Designing a minibinder for type III pantothenate kinase

How can a small protein grip both a helical surface with few large side chains and a strand edge flanked by charged residues? The first offers shallow nonpolar contact, while the second has polar groups that need partners once water is displaced. This site belongs to a type III pantothenate kinase from Planctomycetota.

Target sequence: MIAGIDVGNTAIKIAAGTDTDVDMLRVAEAETLQKAAAKLAELARRHDSIEARVASVNRTAAARLIEATQTLEPDRVRFRQITREDLPISVATDHPDRVGIDRLVGAFGASSGYALPLVIVDAGTTVTVDLVDNDGTYRGGAIIPGLEMQTAALASGTDALPHLDWQSNSQDSMTRPATNTASAIRLGILSSVTGGIERLVRLYGQPQRVVVTGGDSELIAATLQDAPAGDYEIHHHPHLVCRTLAALNL

Starting binder: MDRFLFAVLLFADSRRVRRRRGEDLRYTVRKEFDDGYFEAHYDEDGRVDYVRLVEDGEERRVDFDYR

Predicted structure:
């Protein structure tokens, strides 16, 4: 059995072969590495052995996950760290080796599923807005702070603004001024991010298809709903990176 | 992993996002290869209805049920 593992700065995501459920373990939570290792060990015992394919932008967390897993199951989990050389995608940036491996995995997975050109939006710790051109070349993109990072900046940078909880059951209007502080923060951050996405899609050319992924992608997709800024399709793929890792032909 | 399993895994939890109120979200994503193609078929609510692959004249298909 093959597992795809996306080790990010704020979450570890595990796609277990053909399982429809993806495990997401937040790095800030206690015992996240131990829980991730226990999940992989459980999968390995159930399937006799597994191959665990890792894409990581956090090398320390990836190394610790591998070590913790090998302590639990020394012989049943074979790790493979995925690099740019494993991905059949051309990269046309100034420094291809500096592109986060998660961005390249997402670009390859999306370009394997959709006609080109396309834009990939990954709404995680940061929001990235990346282009794969008509010829299948990754052309780079843009990076902006993610929803939690912007919320934290407002709370830490001011005396009066609260730290917004994105899990609240909100029915805030995206078309009218907000009338309370929490709603104003939510409106401002979501409008800034989705407005930026729509502007970047225009900058990259039209018509295009946009694939939205990442831990905050449901909120981003919901905010883009019923708000046409151009003549392009939007498709939501919440687990693109770890799903692509599980599906790579290595 | 074969192209069919990739297509099933990629599209299983995907949604097409409504761009205009009242839009019928039925749609077919089609990706062609030298030796075949796959399709993901979205229902009127933008959820994947089925995925199929045609490769070397043979068809494989998975249907999704959201009841």
């Amino acid at each position: 059995m093959i597992a795809g593992i996306d080790v990010g700065n704020t979450a570890i995501k595990i796609a277990a072969g053909t399982d429809t459920d993806v495990d997401m373990l937040r790095v800030a939570e206690a015992e996240t590495l131990q829980k991730a290792a226990a999940k992989l060990a459980e999968l390995a015992r159930r399937h006799d052995s597994i191959e665990a394919r890792v894409a990581s932008v956090n090398r320390t967390a990836a190394a610790r996950l591998i070590e913790a897993t090998q302590t639990l199951e020394p012989d049943r989990v074979r790790f493979r760290q995925i690099t740019r050389e494993d991905l059949p995608i051309s990269v046309a940036t100034d420094h291809p080796d500096r592109v986060g491996i998660d961005r390249l995995v997402g670009a390859f997975g999306a370009s394997s599923g959709y006609a080109l050109p396309l834009v990939i939006v990954d709404a995680g710790t940061t929001v990235t807005v990346d282009l794969v051109d008509n010829d299948g070349t990754y052309r780079g993109g843009a990076i902006i702070p993610g929803l939690e990072m912007q919320t934290a900046a407002l709370a830490s940078g001011t005396d009066a603004l609260p730290h917004l909880d994105w899990q609240s059951n909100s029915q805030d209007s995206m078309t009218r001024p907000a009338t309370n502080t929490a709603s104003a923060i939510r409106l401002g951050i979501l409008s800034s991010v989705t407005g930026g996405i729509e502007r970047l899609v225009r900058l990259y050319g039209q018509p295009q298809r946009v694939v939205v992924t990442g831990g905050d992608s449901e909120l981003i997709a919901a905010t883009l709903q019923d708000a046409p800024a151009g003549d392009y399709e939007i498709h939501h793929h919440p687990h693109l990176v770890c799903r692509t890792l599980a599906a790579l032909n290595l | 992993m074969d192209r069919f399993l990739f297509a099933v895994l990629l599209f299983a939890d995907s949604r097409r996002v409504r761009r205009r109120r009242g839009e019928d979200l039925r749609y077919t994503v089609r990706k062609e290869f030298d030796d075949g193609y796959f399709e993901a078929h979205y229902d009127e609510d933008g959820r994947v209805d089925y995925v199929r692959l045609v490769e070397d004249g043979e068809e494989r298909r998975v249907d999704f049920d959201y009841r």

All structures here are modeled, so every effect on binding is a prediction, not a measurement. Each candidate is made from, and compared with, the best design so far, called the incumbent. Substitutions are always in the binder, and residues numbered above 67 are the target's.

1. What follows from changing aspartate 13 to glutamate, lysine 31 to glutamate and phenylalanine 38 to tyrosine? A large predicted loss. In the incumbent, Asp13 pairs with Arg243, Lys31 hydrogen-bonds to the backbone of Ser111 and Tyr114, and Phe38 rests on Gly113. The candidate cannot be placed reliably, but glutamate could not donate lysine's bonds, which may contribute.

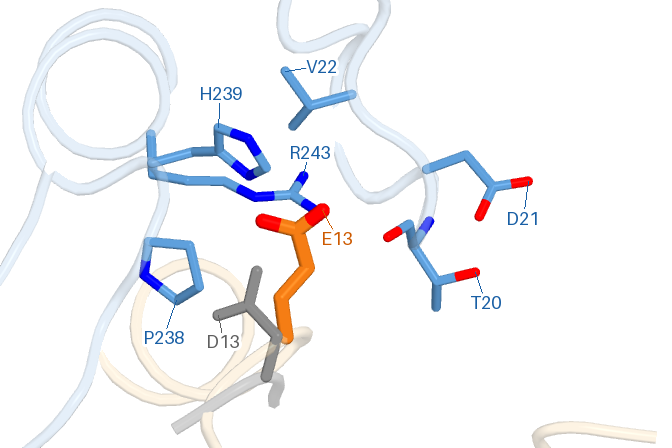
Aspartate 13 to glutamate near Pro238 and Arg243, with the old side chain gray, the new orange and target residues blue. Throughout, dashed lines are the polar contacts of just the one model drawn; the description keeps to bonds found in a majority of the models.

2. What about arginine 3 to tyrosine, leucine 10 to phenylalanine and phenylalanine 38 to leucine? This better predicted binder becomes the incumbent. In the first helix, Tyr3 gains a hydrogen bond to the Ser112 backbone. Where Leu10 met only His237, Phe10 also covers Gly109, Ala110, Gly113, Tyr114 and Leu240, while Leu38 only grazes Gly113. Glycines plausibly leave room for a ring, though no substitution is tested alone.

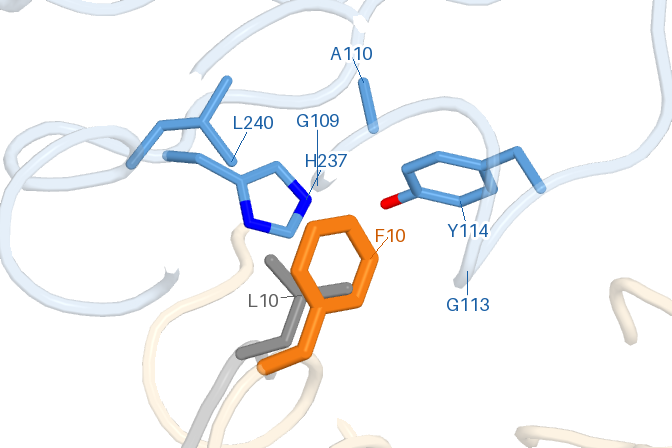
Leucine 10 to phenylalanine among Gly109, Gly113, Tyr114 and His237.

3. How does the binder take tyrosine 27 to phenylalanine, valine 54 to isoleucine and valine 62 to alanine? It underperforms in silico. Tyr27, on the first strand, lay against Glu233, whereas Phe27 just brushes His235, and Arg16 loses its Glu233 salt bridge. The hydroxyl may suit this polar area. Neither valine nor its replacement steadily contacts the target.

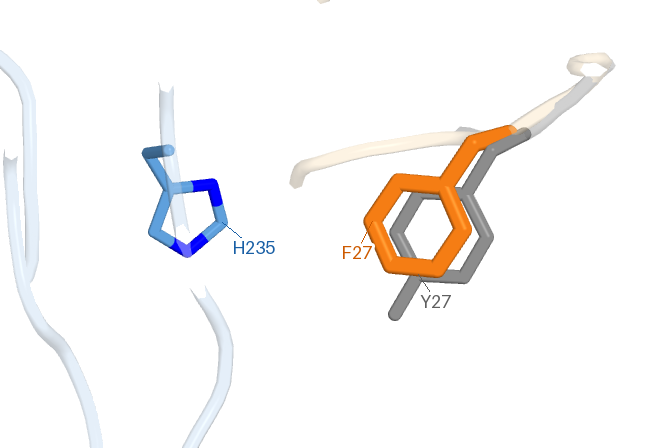
Tyrosine 27 to phenylalanine near His235, with the old binder overlaid on the new pose.

4. What happens with leucine 5 to asparagine and phenylalanine 11 to leucine? The model finds binding far less likely and yields no dependable arrangement. Leu5 hardly reached the target's Thr18, but Phe11 covered Gly113 and Tyr114, so losing that ring is a plausible cause.

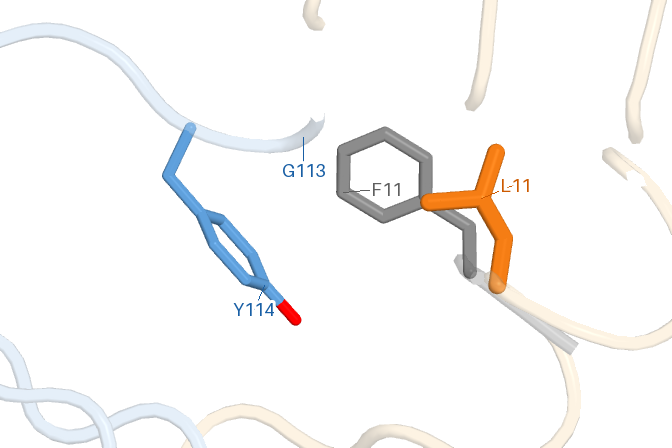
Phenylalanine 11 to leucine beside Gly113 and Tyr114.

5. Where do tyrosine 3 to serine, phenylalanine 10 to tyrosine and tyrosine 42 to alanine lead? To a poorer predicted binder. Tyr10 keeps most of the ring's contacts and bonds to the Gly109 backbone. However, Ser3 lets go of Ser112, and Ala42, on the second strand, cannot replace Tyr42's hydrogen bonds to Tyr114 and His235. These truncations may outweigh the new bond.

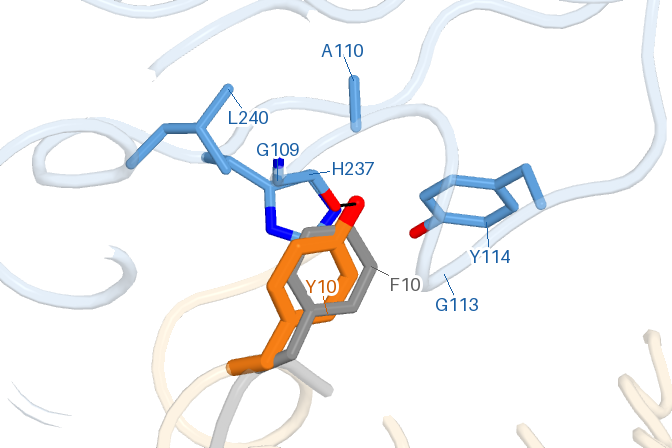
Phenylalanine 10 to tyrosine among Gly109, Tyr114 and His237.

6. What comes of arginine 18 to proline, tyrosine 27 to phenylalanine and aspartate 45 to arginine? They are predicted to destabilize the complex. Arg18, in the long loop, held Asp226 by a salt bridge and a backbone hydrogen bond. Proline, lacking both charge and an amide hydrogen, keeps neither. Phe27 still meets Glu233, and position 45 remains off the interface.

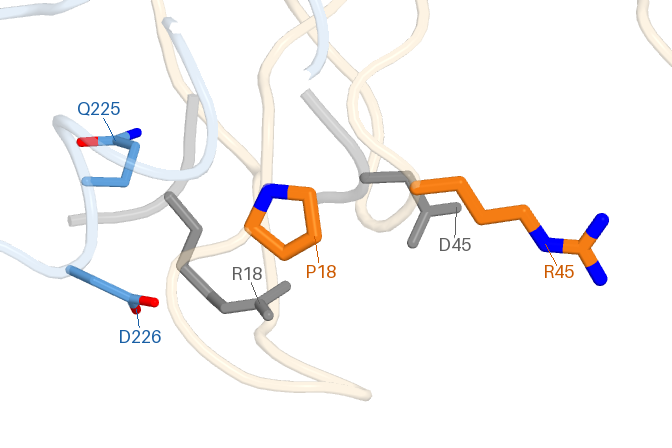
Arginine 18 to proline and aspartate 45 to arginine, with Gln225 and Asp226.

7. How do phenylalanine 6 to alanine, serine 14 to threonine and lysine 31 to tyrosine fare? They underperform badly in silico. Phe6 covered Gly109, Ser112 and Ala247, Ser14 bonded to Tyr114 and His237, and Lys31 bonded to target backbone. With no trustworthy placement for the candidate, the cause stays unresolved.

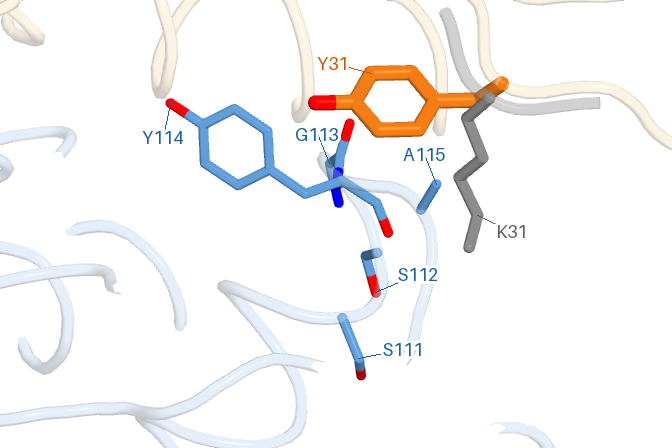
Lysine 31 to tyrosine near Ser111 and Tyr114, with the variant overlaid on the earlier pose.

8. What is the effect of arginine 20 to glutamine, lysine 31 to leucine and tyrosine 42 to glycine? The candidate is a much poorer predicted binder. Position 20 is marginal either way. Leu31 touches Gly113 but cannot hydrogen-bond through its side chain, and Gly42 abandons Tyr114 and His235. The polar links around Tyr114 appear to matter.

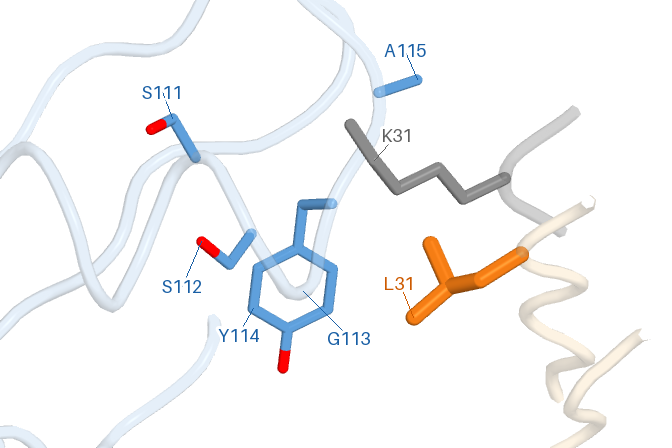
Lysine 31 to leucine beside Ser111, Gly113 and Tyr114.

9. What if the loop changes arginine 18 to asparagine and arginine 19 to tyrosine? The predicted loss is large. Asn18 bonds to the Tyr232 backbone but gives up Asp226. Tyr19 lies against Gln225, surrendering arginine's hold on Tyr232 and Ile234. Neutral residues seem unable to reproduce this network.

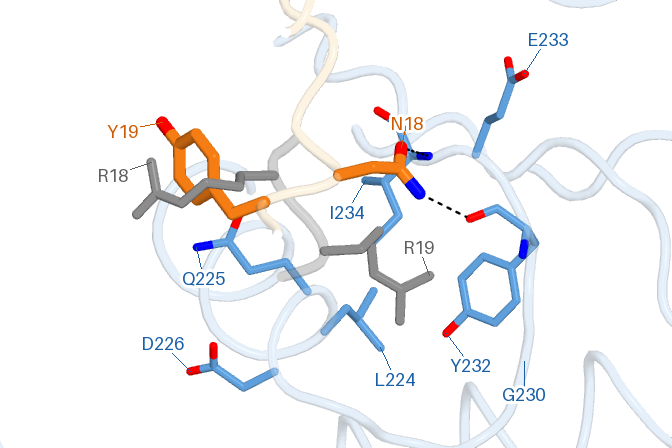
Arginine 18 to asparagine and arginine 19 to tyrosine near Gln225, Asp226 and Tyr232.

10. How does the helix respond to phenylalanine 6 to histidine and phenylalanine 11 to proline? Binding is far less likely, by the model. His6 retains only Ser112, and Pro11 leaves Gly113 and Tyr114. Nonpolar coverage shrinks, and proline may also distort the helix.

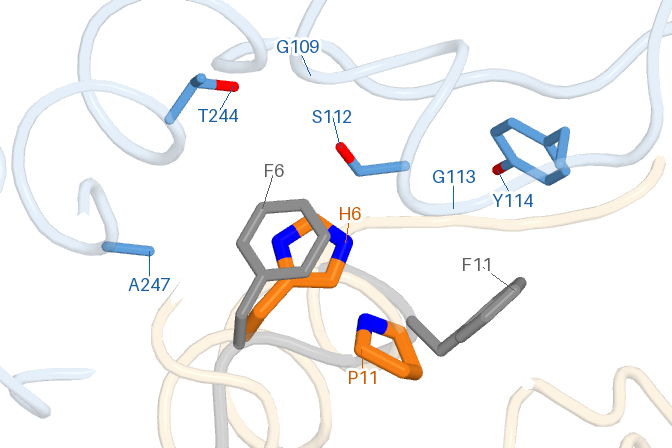
Phenylalanine 6 to histidine and phenylalanine 11 to proline near Ser112, Tyr114 and Ala247.

11. And methionine 1 to phenylalanine with phenylalanine 6 to isoleucine? The pair is predicted to destabilize the complex severely. Met1 skimmed Asn249, and Phe1 finds Phe108, but Ile6 loses Gly109 and scarcely reaches Ser112 or Ala247. Position 6 seems to need a broad ring as well as hydrophobicity.

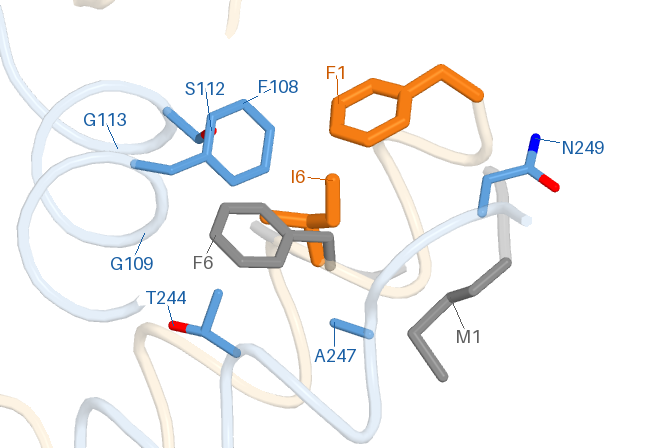
Methionine 1 to phenylalanine and phenylalanine 6 to isoleucine near Phe108, Ser112 and Ala247.

12. What do arginine 21 to phenylalanine and valine 62 to alanine bring? A predicted gain, and both pass into the new incumbent. Phe21 keeps the backbone hydrogen bond to Asp226 and adds close contact with it, which may explain the result. Ala62 has no steady target partner and also appeared in candidate 3, but an indirect contribution remains possible.

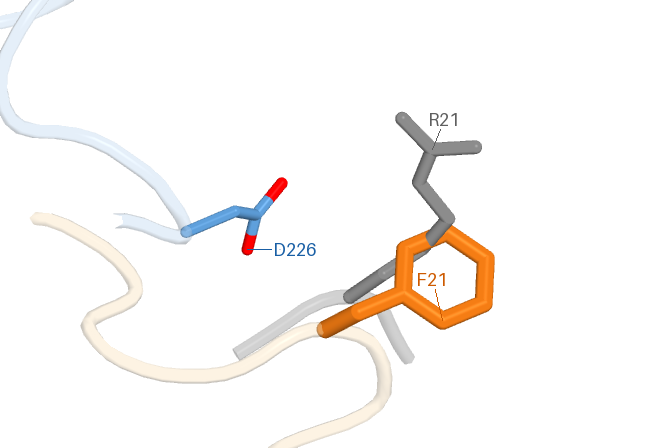
Arginine 21 to phenylalanine beside Asp226.

13. What results from aspartate 13 to phenylalanine and arginine 19 to tyrosine? The candidate is a far poorer predicted binder. Phe13 touches Arg243 and the target's Thr20 but forfeits the salt bridge. Tyr19 again settles on Gln225, dropping Arg19's bonds to the backbone of Leu224, Ala227 and Tyr232. Ring contact apparently cannot replace these polar links.

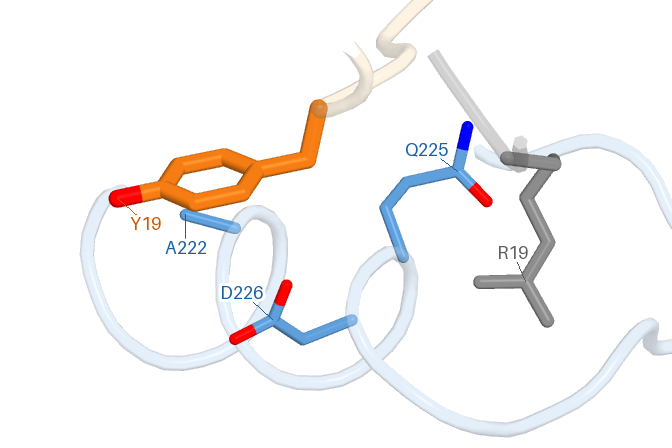
Arginine 19 to tyrosine near Gln225 and Asp226, with the old binder overlaid on the new pose.

14. What does reversing charges with aspartate 13 to lysine and arginine 15 to glutamate do? It causes a large predicted loss, with no credible bound arrangement. Lys13 would face the like-charged Arg243, suggesting repulsion. Arg15 bonded to His236 through its backbone, so contacts say little about its side chain.

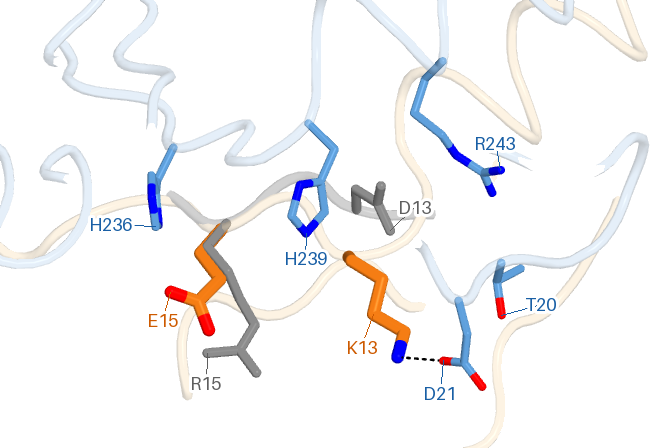
Aspartate 13 to lysine and arginine 15 to glutamate near His236 and Arg243.

15. How about arginine 19 to lysine and valine 29 to tryptophan? This candidate greatly underperforms in silico. Lys19 keeps the charge but loses the hydrogen bonds, suggesting that arginine's branched, multi-donor tip matters. Trp29 stays on Tyr114, exchanging Arg209 for Gly113, and its bulk may disturb the helix, where Tyr3, Phe6 and Phe10 lose contacts.

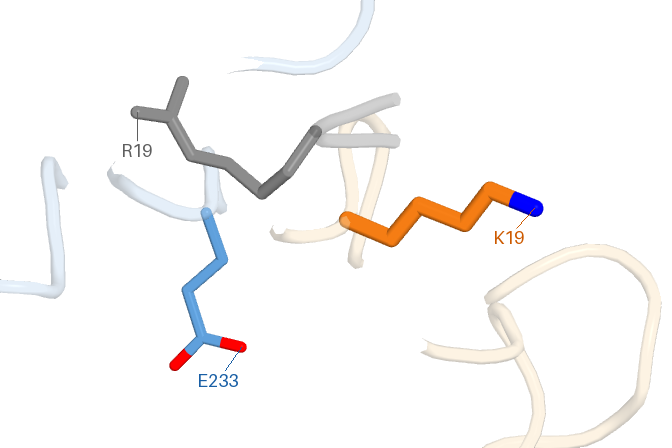
Arginine 19 to lysine near Glu233, with the old binder overlaid on the new pose.

16. What changes with arginine 15 to threonine and arginine 18 to serine? The model rates binding much less likely. Thr15 preserves the backbone bond to His236, but Ser18 releases Asp226, as does Phe21. Losing the grip on that aspartate is the likelier explanation.

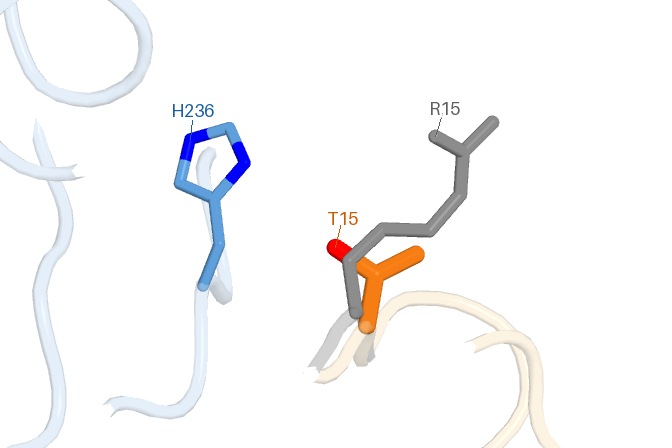
Arginine 15 to threonine beside His236.

17. How do phenylalanine 6 to leucine, arginine 15 to lysine and arginine 19 to methionine compare? They bring a heavy predicted loss. Lys15 maintains the His236 bond, but Leu6 keeps only Ala247 and Met19 disengages. Both losses echo earlier substitutions at these positions.

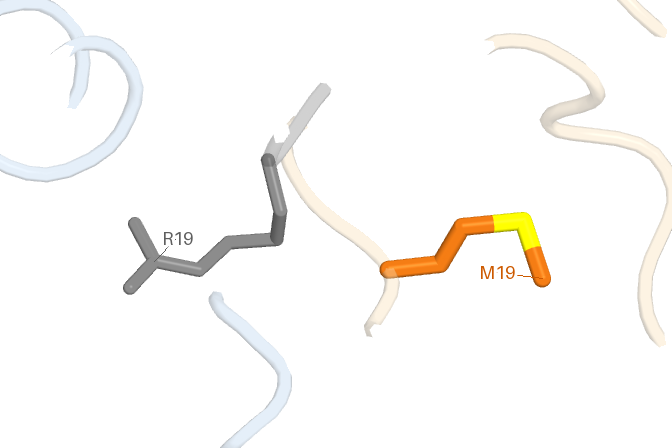
Arginine 19 to methionine, with the old binder overlaid on the new pose and no target residue near enough to draw.

18. What of valine 17 to tyrosine, tyrosine 27 to asparagine and tyrosine 42 to threonine? The result is a poorer predicted binder. Tyr17 keeps Gln225 and Ile234 and adds Ala221, Ala222 and His236. Yet Asn27 makes only glancing contact with Glu233, Thr42 loses Tyr114 and His235, and Ser14's hydrogen bonds vanish. These losses may mask any benefit from Tyr17.

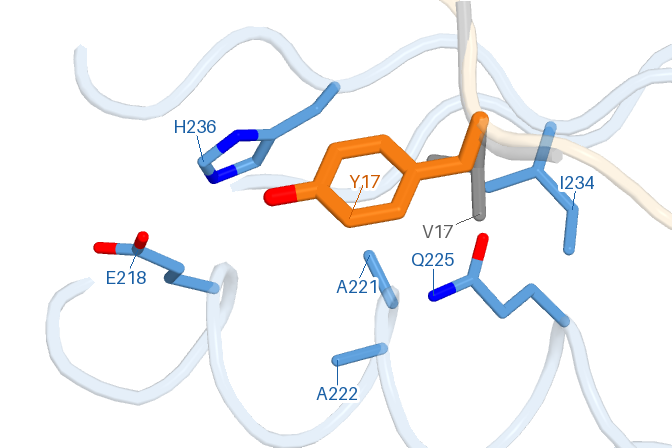
Valine 17 to tyrosine among Ala221, Gln225, Ile234 and His236.

The best design is candidate 12, a far better predicted binder than the start, with a confidently modeled interface. It carries Tyr3, Phe10 and Leu38 from candidate 2, plus Phe21 and Ala62.

Final binder: MDYFLFAVLFFADSRRVRRRFGEDLRYTVRKEFDDGYLEAHYDEDGRVDYVRLVEDGEERRADFDYR

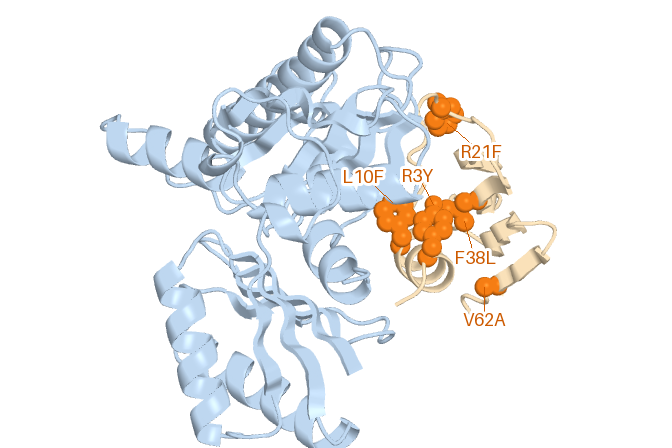
The final complex, with the target pale blue, the binder pale orange and side chains that differ from the start as orange spheres.

What does this target want? Since substitutions came in groups, each preference is an inference. The predictions favor aromatic residues at binder positions 3, 6, 10 and 11, covering the surface from Gly109 to Tyr114. Around them, they favor hydrogen bonding from Ser14, Lys31 and Tyr42, aspartate at 13 opposite Arg243, and tyrosine at 27 near Glu233. In the loop, they favor backbone pairing of positions 15 and 17 with His236 and Ile234, arginine at 18 for Asp226, arginine at 19 for the target's backbone, and phenylalanine at 21. They disfavor shrinking the helix's rings, truncating Tyr42, placing positive charge opposite Arg243, and replacing Arg18 or Arg19, even with lysine at 19.